# Mutating a nanobody against a nematode lectin-domain protein

The target was a C-type lectin domain-containing protein from Caenorhabditis angaria.

Target sequence: MMRYCISIFVLLTLTEACHPEMKPVTTQAPTTTTTTQATTTTTQGPPCPEDWVESDRIAGTWCLKMVSLTESTYTAGQAACSAIGGVLSSIESPEELTLISSLRLNPSDYIILGAQLTTDCPCTEVLFCSAGACNLQNAFEWTDGFVTGRNLFDEASAGNYGNSLFLSPIDSFHAVQEAMMSATPSEAICAKQGN

Starting nanobody, numbered sequentially along the chain: QVQLQESGGGLVQAGGSLRLSCAASGRGFSLMDMGWFRQAPGKEREFVAAVSRDGGSTYYADSVKGRFTISRDNAKNTVFLQMNSLKPEDTAVYYCAGDVLLKYDPENSVPAYWGKGTQVTVSS

A model of the two together, with the target as the first chain:
């Protein structure tokens, strides 16, 4: 059944976004967020399905959902998101980063993002891409259709520059060769445009 | 946001010992691998030591291996660097660093968070 409130968890204290079980067992009150506010009176239904969370982007309302991964790769992430009608998500703003972080199924997991290394920033090392003219602010492009007009917020950690972008458990951006993440538990954040 | 504050630096004679501390504030200390870097005058900042988030793995630059010991206390959100058998070439500003990528290559990692540094001067 559908009862792990993802939520979830926005109503909670920020960091305790809870709660991975969706069972008919006892439940706390759901989030007070009126994510369903878009359901009023219009000829259209709610902008997002019940198990997706609304995110306000410049281009309109998008829907977000976190899913578990068995393989920490961009291809596996896109496949997992496609299976539920979405794509790997960008992060448009600090507010969206906070929302995405609150959707973690496991607080210790990395989150793979919908970003790919641009051809202007080639990776010449197995474990370390050149840091020449490229840095975290300019090395990646988003793949969910968000056209970056702004750099990523604070550059937190670049690690070894790699071909994939992850959000660490403390919300730092890590550019890492995805092959090095094979034993690291990860989740995928999926996005789709709202109705 | 994580803020890091070093303490324990100072002047010490060669052969002596010094213990540095790094207090972390903000969220997620127990989710971060932590490290120490140093910068001598006119030189680039260099890796000194790192410790995994659970304390189970430690890494050291060759120049300090056997003399320095890194440790952490997750209950107190603190990282330590015990420096023994100090040499004049250990003179530097020492920086605490957070969210180091130990799993891949700690010496070439670019940590997400930096402290303000503490001066260590080893006199001959």

All structures here are computed, and every verdict on binding is a prediction drawn from a modeled interface, not a measurement.

## 1. Tyr104Gly + Val110Thr

In the binder's CDR3, Tyr104 lay against target Val176, Met180 and Met181, while Val110 grazed target Ser157, Ala158 and Gly159. These mutations were predicted to give a better binder than the starting design, and it became the reference.

Gly104 only brushed Met180, but Thr110 formed hydrogen bonds to the backbone of Gly159 through both its main chain and its side chain. Those bonds, or a more flexible loop, may have outweighed the lost aromatic contact.

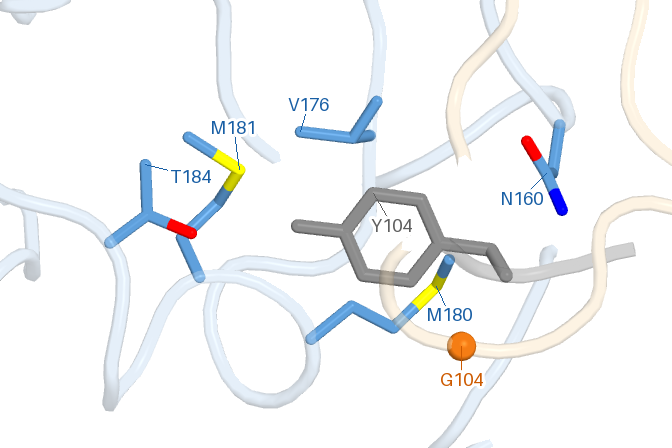
Tyr104Gly is shown near target Val176, Met180 and Met181, with the old side chain gray, the new residue orange and the target blue. Each close-up shows one of several predicted models, with close polar atoms joined by dashes; the text follows the consensus of the predictions, so the two can differ.

## 2. Gly28Ala + Pro106Val + Asn108Leu

Binder Gly28 in CDR1 skimmed target Ile170. In CDR3, Pro106 had no steady contact, and Asn108 lightly met target Gly159 and Asn160. With these mutations, the binder was predicted to bind far more avidly, and it became the reference.

The pose shifted. Ala28 now rested on target Ile170, Val106 on Leu127, and Leu108 on Val176 and Met180. Binder Leu101 gained target Tyr110 and Met181, and binder Lys103 gained Met180. Binder Leu31 left target Pro169, binder Ala112 left target Ala156, and binder Thr110 lost its main-chain bond to Gly159. Covering greasy target residues with nonpolar side chains probably drove the gain, although no single mutation can be credited.

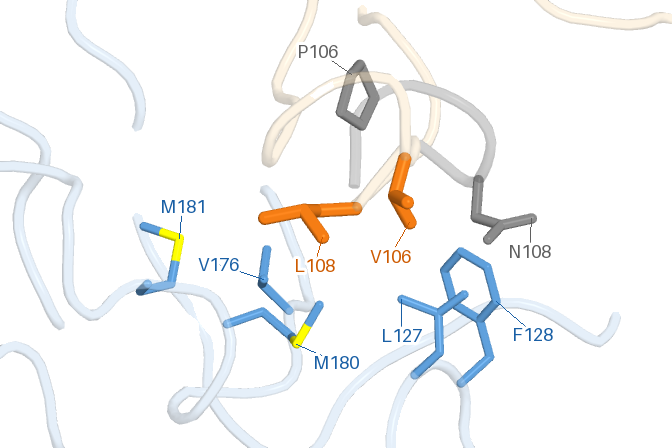
Asn108Leu and Pro106Val are shown near target Leu127, Val176 and Met180, with the old binder laid onto the new pose.

## 3. Arg53Trp + Leu101Val

Binder Arg53 in CDR2 hydrogen-bonded to the backbone of target Ser108, and binder Leu101 nestled among target Tyr110, His174, Val176 and Met181. The mutant was expected to bind far less avidly than the reference, which stayed.

No reliable pose emerged, so any explanation is inferred from the old contacts. Tryptophan lacks arginine's flexible, charged tip, and valine may have been too short to fill leucine's place.

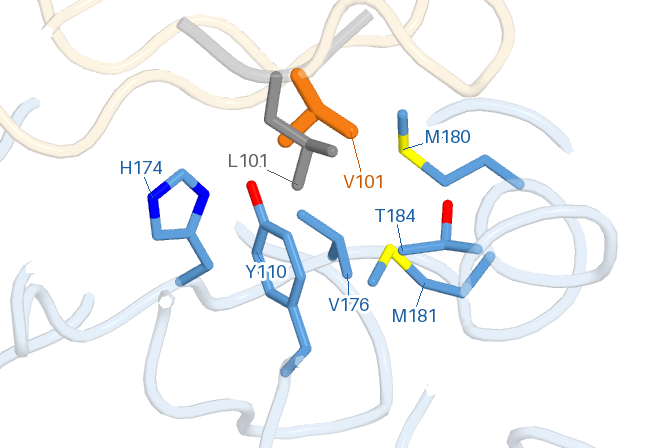
Leu101Val is shown with target Tyr110, His174, Val176 and Met181.

## 4. Leu102Phe + Leu108Asn + Thr110Val

In the binder, Leu102 had no lasting contact, Leu108 covered target Val176 and Met180, and Thr110 just reached target His174. The result was predicted to be a much poorer binder, and it was set aside.

The variant could not be placed with confidence. Two mutations restored starting residues, and returning a polar asparagine to a hydrophobic patch was the most plausible cost.

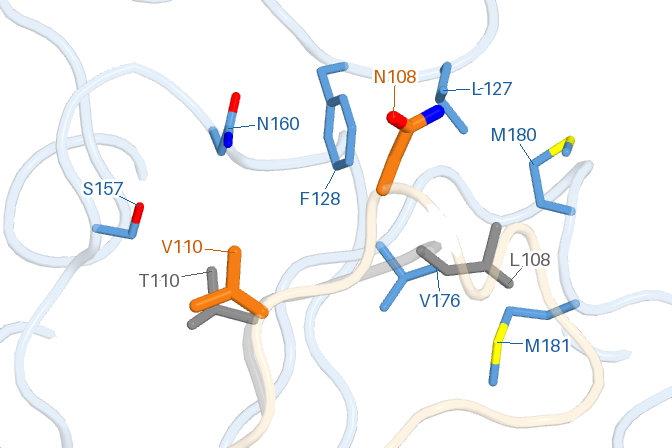
Leu108Asn and Thr110Val are shown near target Val176, Met180 and Met181, with the variant laid onto the reference pose.

## 5. Asp99Glu + Leu101Arg

Binder Asp99 in CDR3 hydrogen-bonded to target Ser168 and His174 and leaned on Ile170. Binder Leu101 occupied the patch around target Tyr110 and Val176. With these mutations, predicted binding fell sharply, and the reference stood.

The modeled complex was uncertain. Glutamate keeps the charge, but its extra carbon could misalign the hydrogen bonds, while arginine would bring a charge into largely nonpolar surroundings.

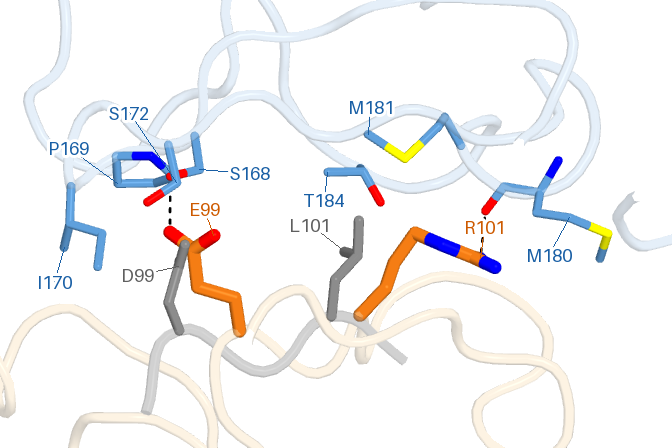
Asp99Glu and Leu101Arg are shown with target Ser168, Ile170, Met180 and Met181.

## 6. Glu107Tyr + Leu108Met + Ser109Gly

Binder Glu107 grazed target Leu127 and Phe128, Leu108 sat on target Val176 and Met180, and Ser109 lay against target His174 and hydrogen-bonded to it. This binder was predicted to bind much less avidly than the reference and was dropped.

No dependable pose was found. Glycine removes the hydroxyl available to His174, and methionine, though nonpolar, lacks leucine's branched shape. Either could have mattered, as could the added tyrosine.

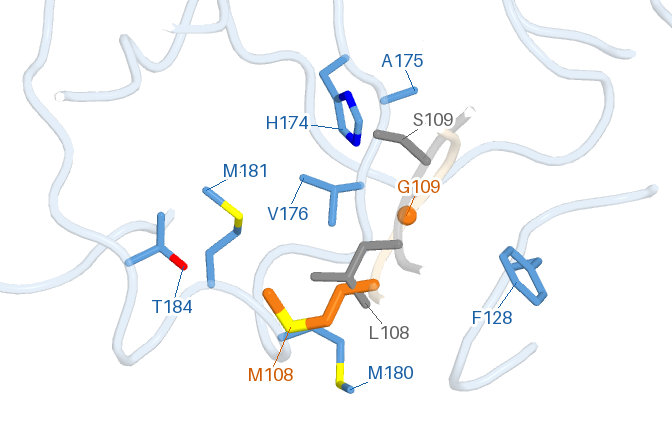
Leu108Met and Ser109Gly are shown with target His174, Val176 and Met180.

## 7. Arg53Trp + Ser109Val

Both binder residues made hydrogen bonds, Arg53 to the backbone of target Ser108 and Ser109 to target His174. The pair was expected to give a far poorer binder, leaving the reference unchanged.

Its placement was unresolved. Valine's side chain cannot hydrogen-bond, so two polar links may have gone together. Arg53Trp had also appeared in step 3, but in neither step was it tested alone.

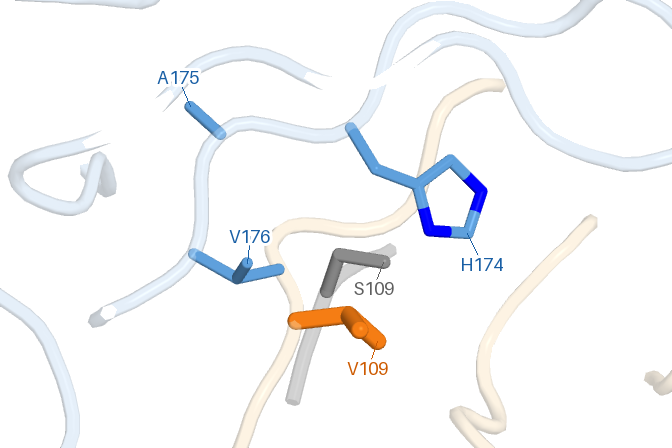
Ser109Val is shown beside target His174, Ala175 and Val176.

## 8. Leu102Val + Ala112Ser

In the binder's CDR3, Leu102 made no steady contact, and Ala112 only brushed target Ser172. With these mutations, the binder was predicted to bind more avidly, and it became the reference.

Ser112 hydrogen-bonded to Ser172, while Val102 still had no regular partner. Elsewhere, binder Arg27 gained a hydrogen bond to the backbone of target Ile170, and binder Leu101 lost touch with target His174. A small hydroxyl beside a polar partner is the simplest explanation, though Val102 may have helped by shaping the loop.

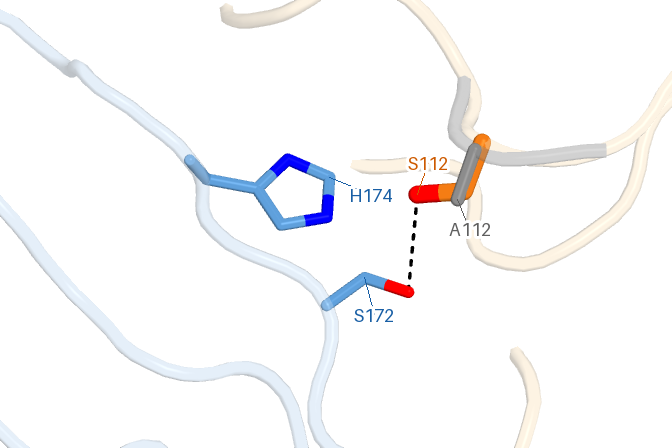
Ala112Ser is shown with target Ser172 and His174.

## 9. Arg27Trp + Arg53Phe

Binder Arg27 in CDR1 lay along target Ile170 and bonded to its backbone, while Arg53 bonded to the backbone of target Ser108. The mutant was expected to bind far less avidly than the reference and was not kept.

No trustworthy pose resulted. Arginine is well suited to donating hydrogen bonds to exposed backbone carbonyls, and rigid aromatic rings probably could not reproduce these links.

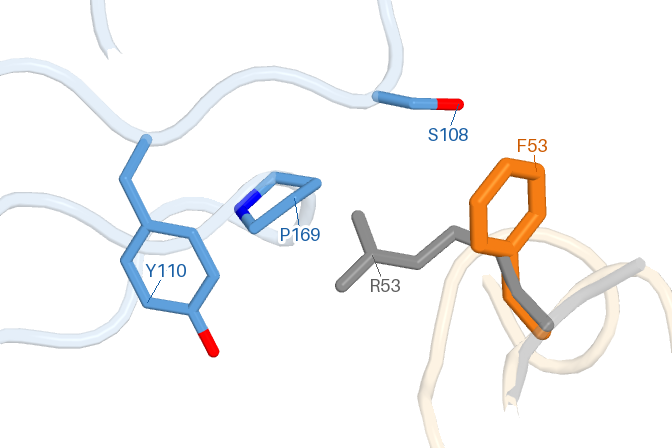
Arg53Phe is shown near target Ser108, Tyr110 and Pro169, with the variant laid onto the reference pose.

## 10. Asp99His + Ser109Leu

Binder Asp99 and Ser109 both hydrogen-bonded to target His174, and Asp99 also bonded to target Ser168. These mutations were predicted to make a much poorer binder, so the reference remained.

The binding arrangement was left in doubt. Histidine is bulkier than aspartate and lacks its negative charge, and leucine has no hydroxyl, so His174 may have lost both partners.

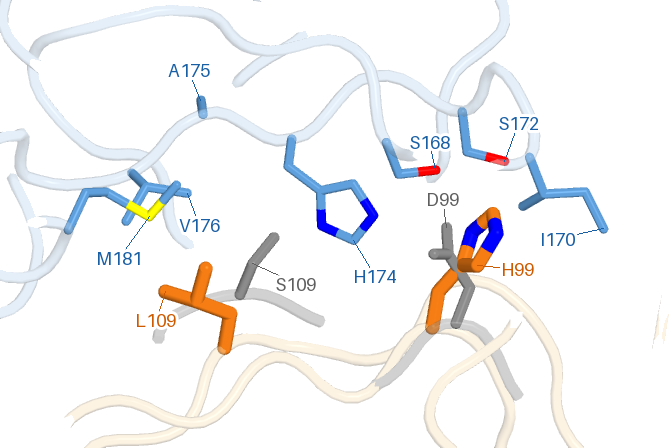
Asp99His and Ser109Leu are shown near target Ser168, Ile170 and His174, with the variant laid onto the reference pose.

## 11. Leu31Ile + Ser109Leu

Binder Leu31 in CDR1 rested on target Pro107, and binder Ser109 bonded to target His174. With this pair, the binder was expected to bind much less avidly, and it was discarded.

The model settled on no convincing pose. Isoleucine is a mild substitution, which casts suspicion on the lost serine hydroxyl, although the altered branching at position 31 could also have counted.

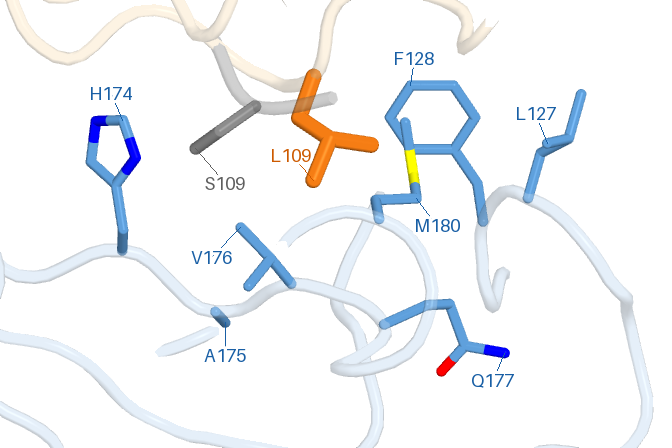
Ser109Leu is shown with target His174, Ala175 and Val176.

## 12. Leu31Thr + Asp99Ser

Binder Leu31 contacted target Pro107, while binder Asp99 bridged target Ser168 and His174. This binder was predicted to bind far less avidly than the reference, which was retained.

Its position on the target was unclear. Threonine offers the proline less nonpolar surface, and serine's lone hydroxyl probably could not stand in for a carboxylate serving two partners.

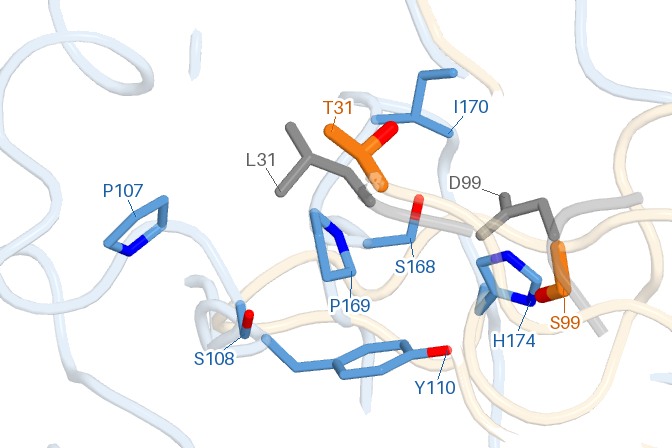
Asp99Ser and Leu31Thr are shown near target Pro107, Ser168 and His174, with the variant laid onto the reference pose.

## 13. Leu31Met + Asp99Tyr

The same binder positions were mutated, Leu31 beside target Pro107 and Asp99 beside target Ser168, Ile170 and His174. The computed outcome was a far poorer binder, and it was not carried forward.

No credible complex emerged. Methionine preserves nonpolar character, whereas tyrosine puts a large neutral ring in place of a compact acid, making it the likelier cause.

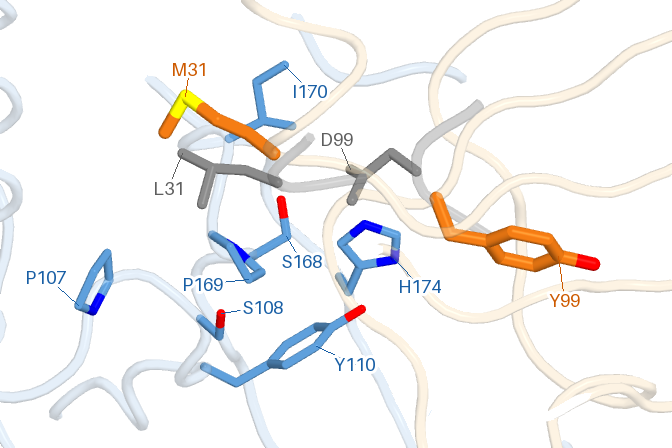
Leu31Met and Asp99Tyr are shown near target Pro107, Ser168 and His174, with the variant laid onto the reference pose.

## 14. Leu101Trp + Ser112Leu

Binder Leu101 fitted against target Tyr110, Val176 and Met181, and binder Ser112 bonded to target Ser172. With these mutations, predicted avidity dropped steeply, and the reference held.

The pose was unreliable. Leucine at 112 could not keep the side-chain hydrogen bond, and tryptophan may have crowded the patch. Together with the valine and arginine variants, this suggested that position 101 suited a medium-sized nonpolar residue.

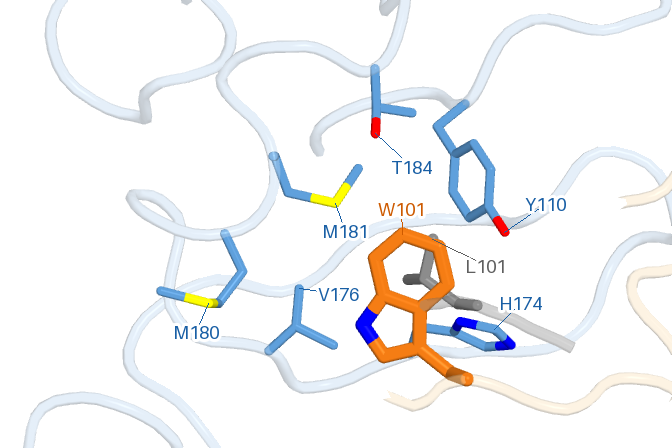
Leu101Trp is shown with target Tyr110, Val176 and Met181.

## 15. Leu31Phe + Val106Pro

Binder Leu31 touched target Pro107, and binder Val106 touched target Leu127. The mutant was expected to bind much less avidly than the reference and was left behind.

It could not be positioned reliably. Proline, the starting residue at 106, had made no steady contact there and restricts the backbone, so it may have drawn the loop away from Leu127. Phenylalanine's bulk could have added to the cost.

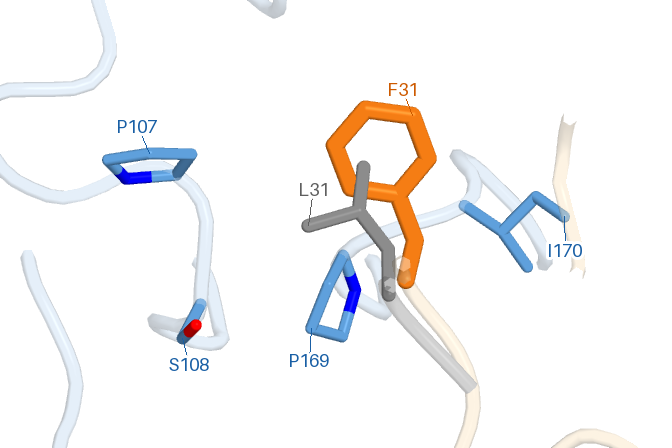
Leu31Phe is shown near target Pro107, Pro169 and Ile170, with the variant laid onto the reference pose.

## 16. Glu107Phe + Ser109Asn

Binder Glu107 skimmed target Leu127 and Phe128, and binder Ser109 bonded to target His174. These mutations were predicted to give a much poorer binder, and the reference was kept.

Phe107 merely grazed Phe128, and Asn109 still touched His174 but without the hydrogen bond. Binder Leu31 gained target Ile170, but binder Arg27 lost its bond to that residue's backbone and binder Leu108 lost target Val176. Polarity alone seemed insufficient at 109, where serine's short reach probably mattered too.

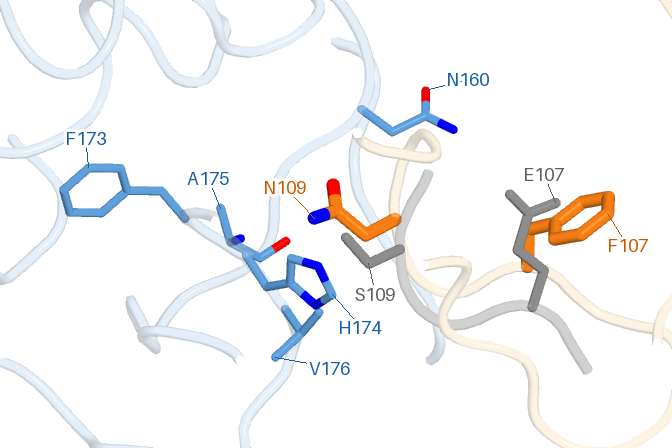
Ser109Asn and Glu107Phe are shown with target Phe173, His174 and Val176.

## 17. Asp99Ala + Tyr113Trp

Binder Asp99 bonded to target Ser168 and His174, and both it and binder Tyr113 lay against target Ile170. With this pair, the binder was expected to bind far less avidly, and the reference stayed.

No firm pose was obtained. Alanine removes the hydrogen-bonding carboxylate, and the larger tryptophan ring may have fitted poorly beside Ile170.

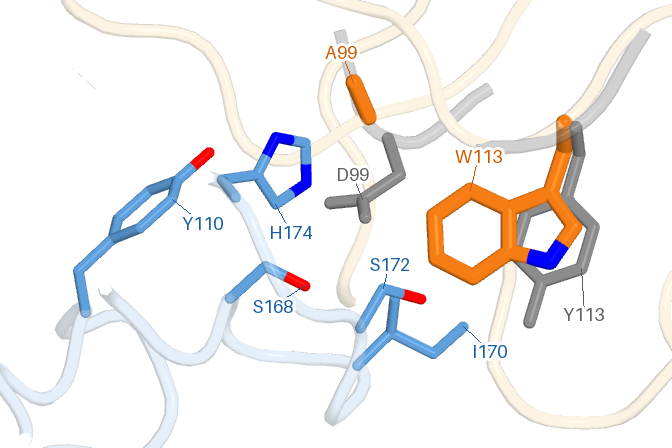
Asp99Ala and Tyr113Trp are shown near target Ser168, Ile170 and His174, with the variant laid onto the reference pose.

## The best design

The reference from step 8 was best overall, with a confidently modeled interface and far better predicted binding than the start. It carried Gly28Ala + Leu102Val + Tyr104Gly + Pro106Val + Asn108Leu + Val110Thr + Ala112Ser.

Final sequence: QVQLQESGGGLVQAGGSLRLSCAASGRAFSLMDMGWFRQAPGKEREFVAAVSRDGGSTYYADSVKGRFTISRDNAKNTVFLQMNSLKPEDTAVYYCAGDVLVKGDVELSTPSYWGKGTQVTVSS

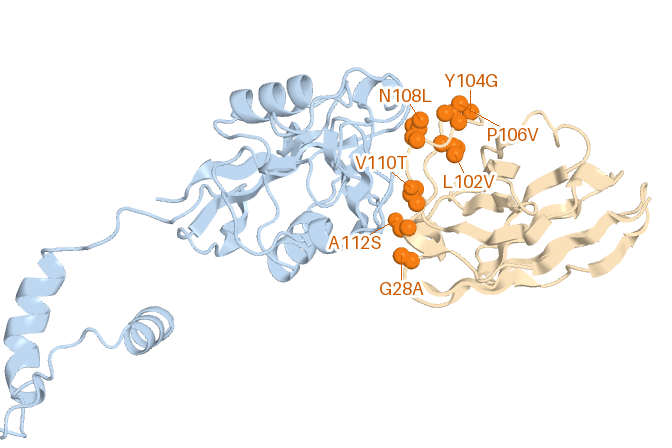
The whole final complex is shown with the target pale blue, the binder pale orange and the side chains that differ from the start as orange spheres.

## What this target wants from a binder

The predictions favored modestly sized nonpolar side chains on the target's hydrophobic surface: binder Leu101 on target Tyr110, Val176 and Met181, Leu108 on Val176 and Met180, Val106 on Leu127, and Leu31 on Pro107. Target Ile170 was a hub, surrounded by binder Arg27, Ala28, Met32, Asp99 and Tyr113.

They also favored short polar side chains facing the target's strand residues: binder Asp99 for Ser168 and His174, Ser109 for His174, and Ser112 for Ser172. Binder Arg27 and Arg53 supplied longer side chains that hydrogen-bonded to the backbone of target loops.

The predictions argued against trading those arginines for aromatics, replacing Asp99 or Ser109 even with similar residues, changing the size, shape or polarity of the contacting leucines, and restoring proline at 106. Because mutations always came in groups, these preferences remained inferences about individual positions.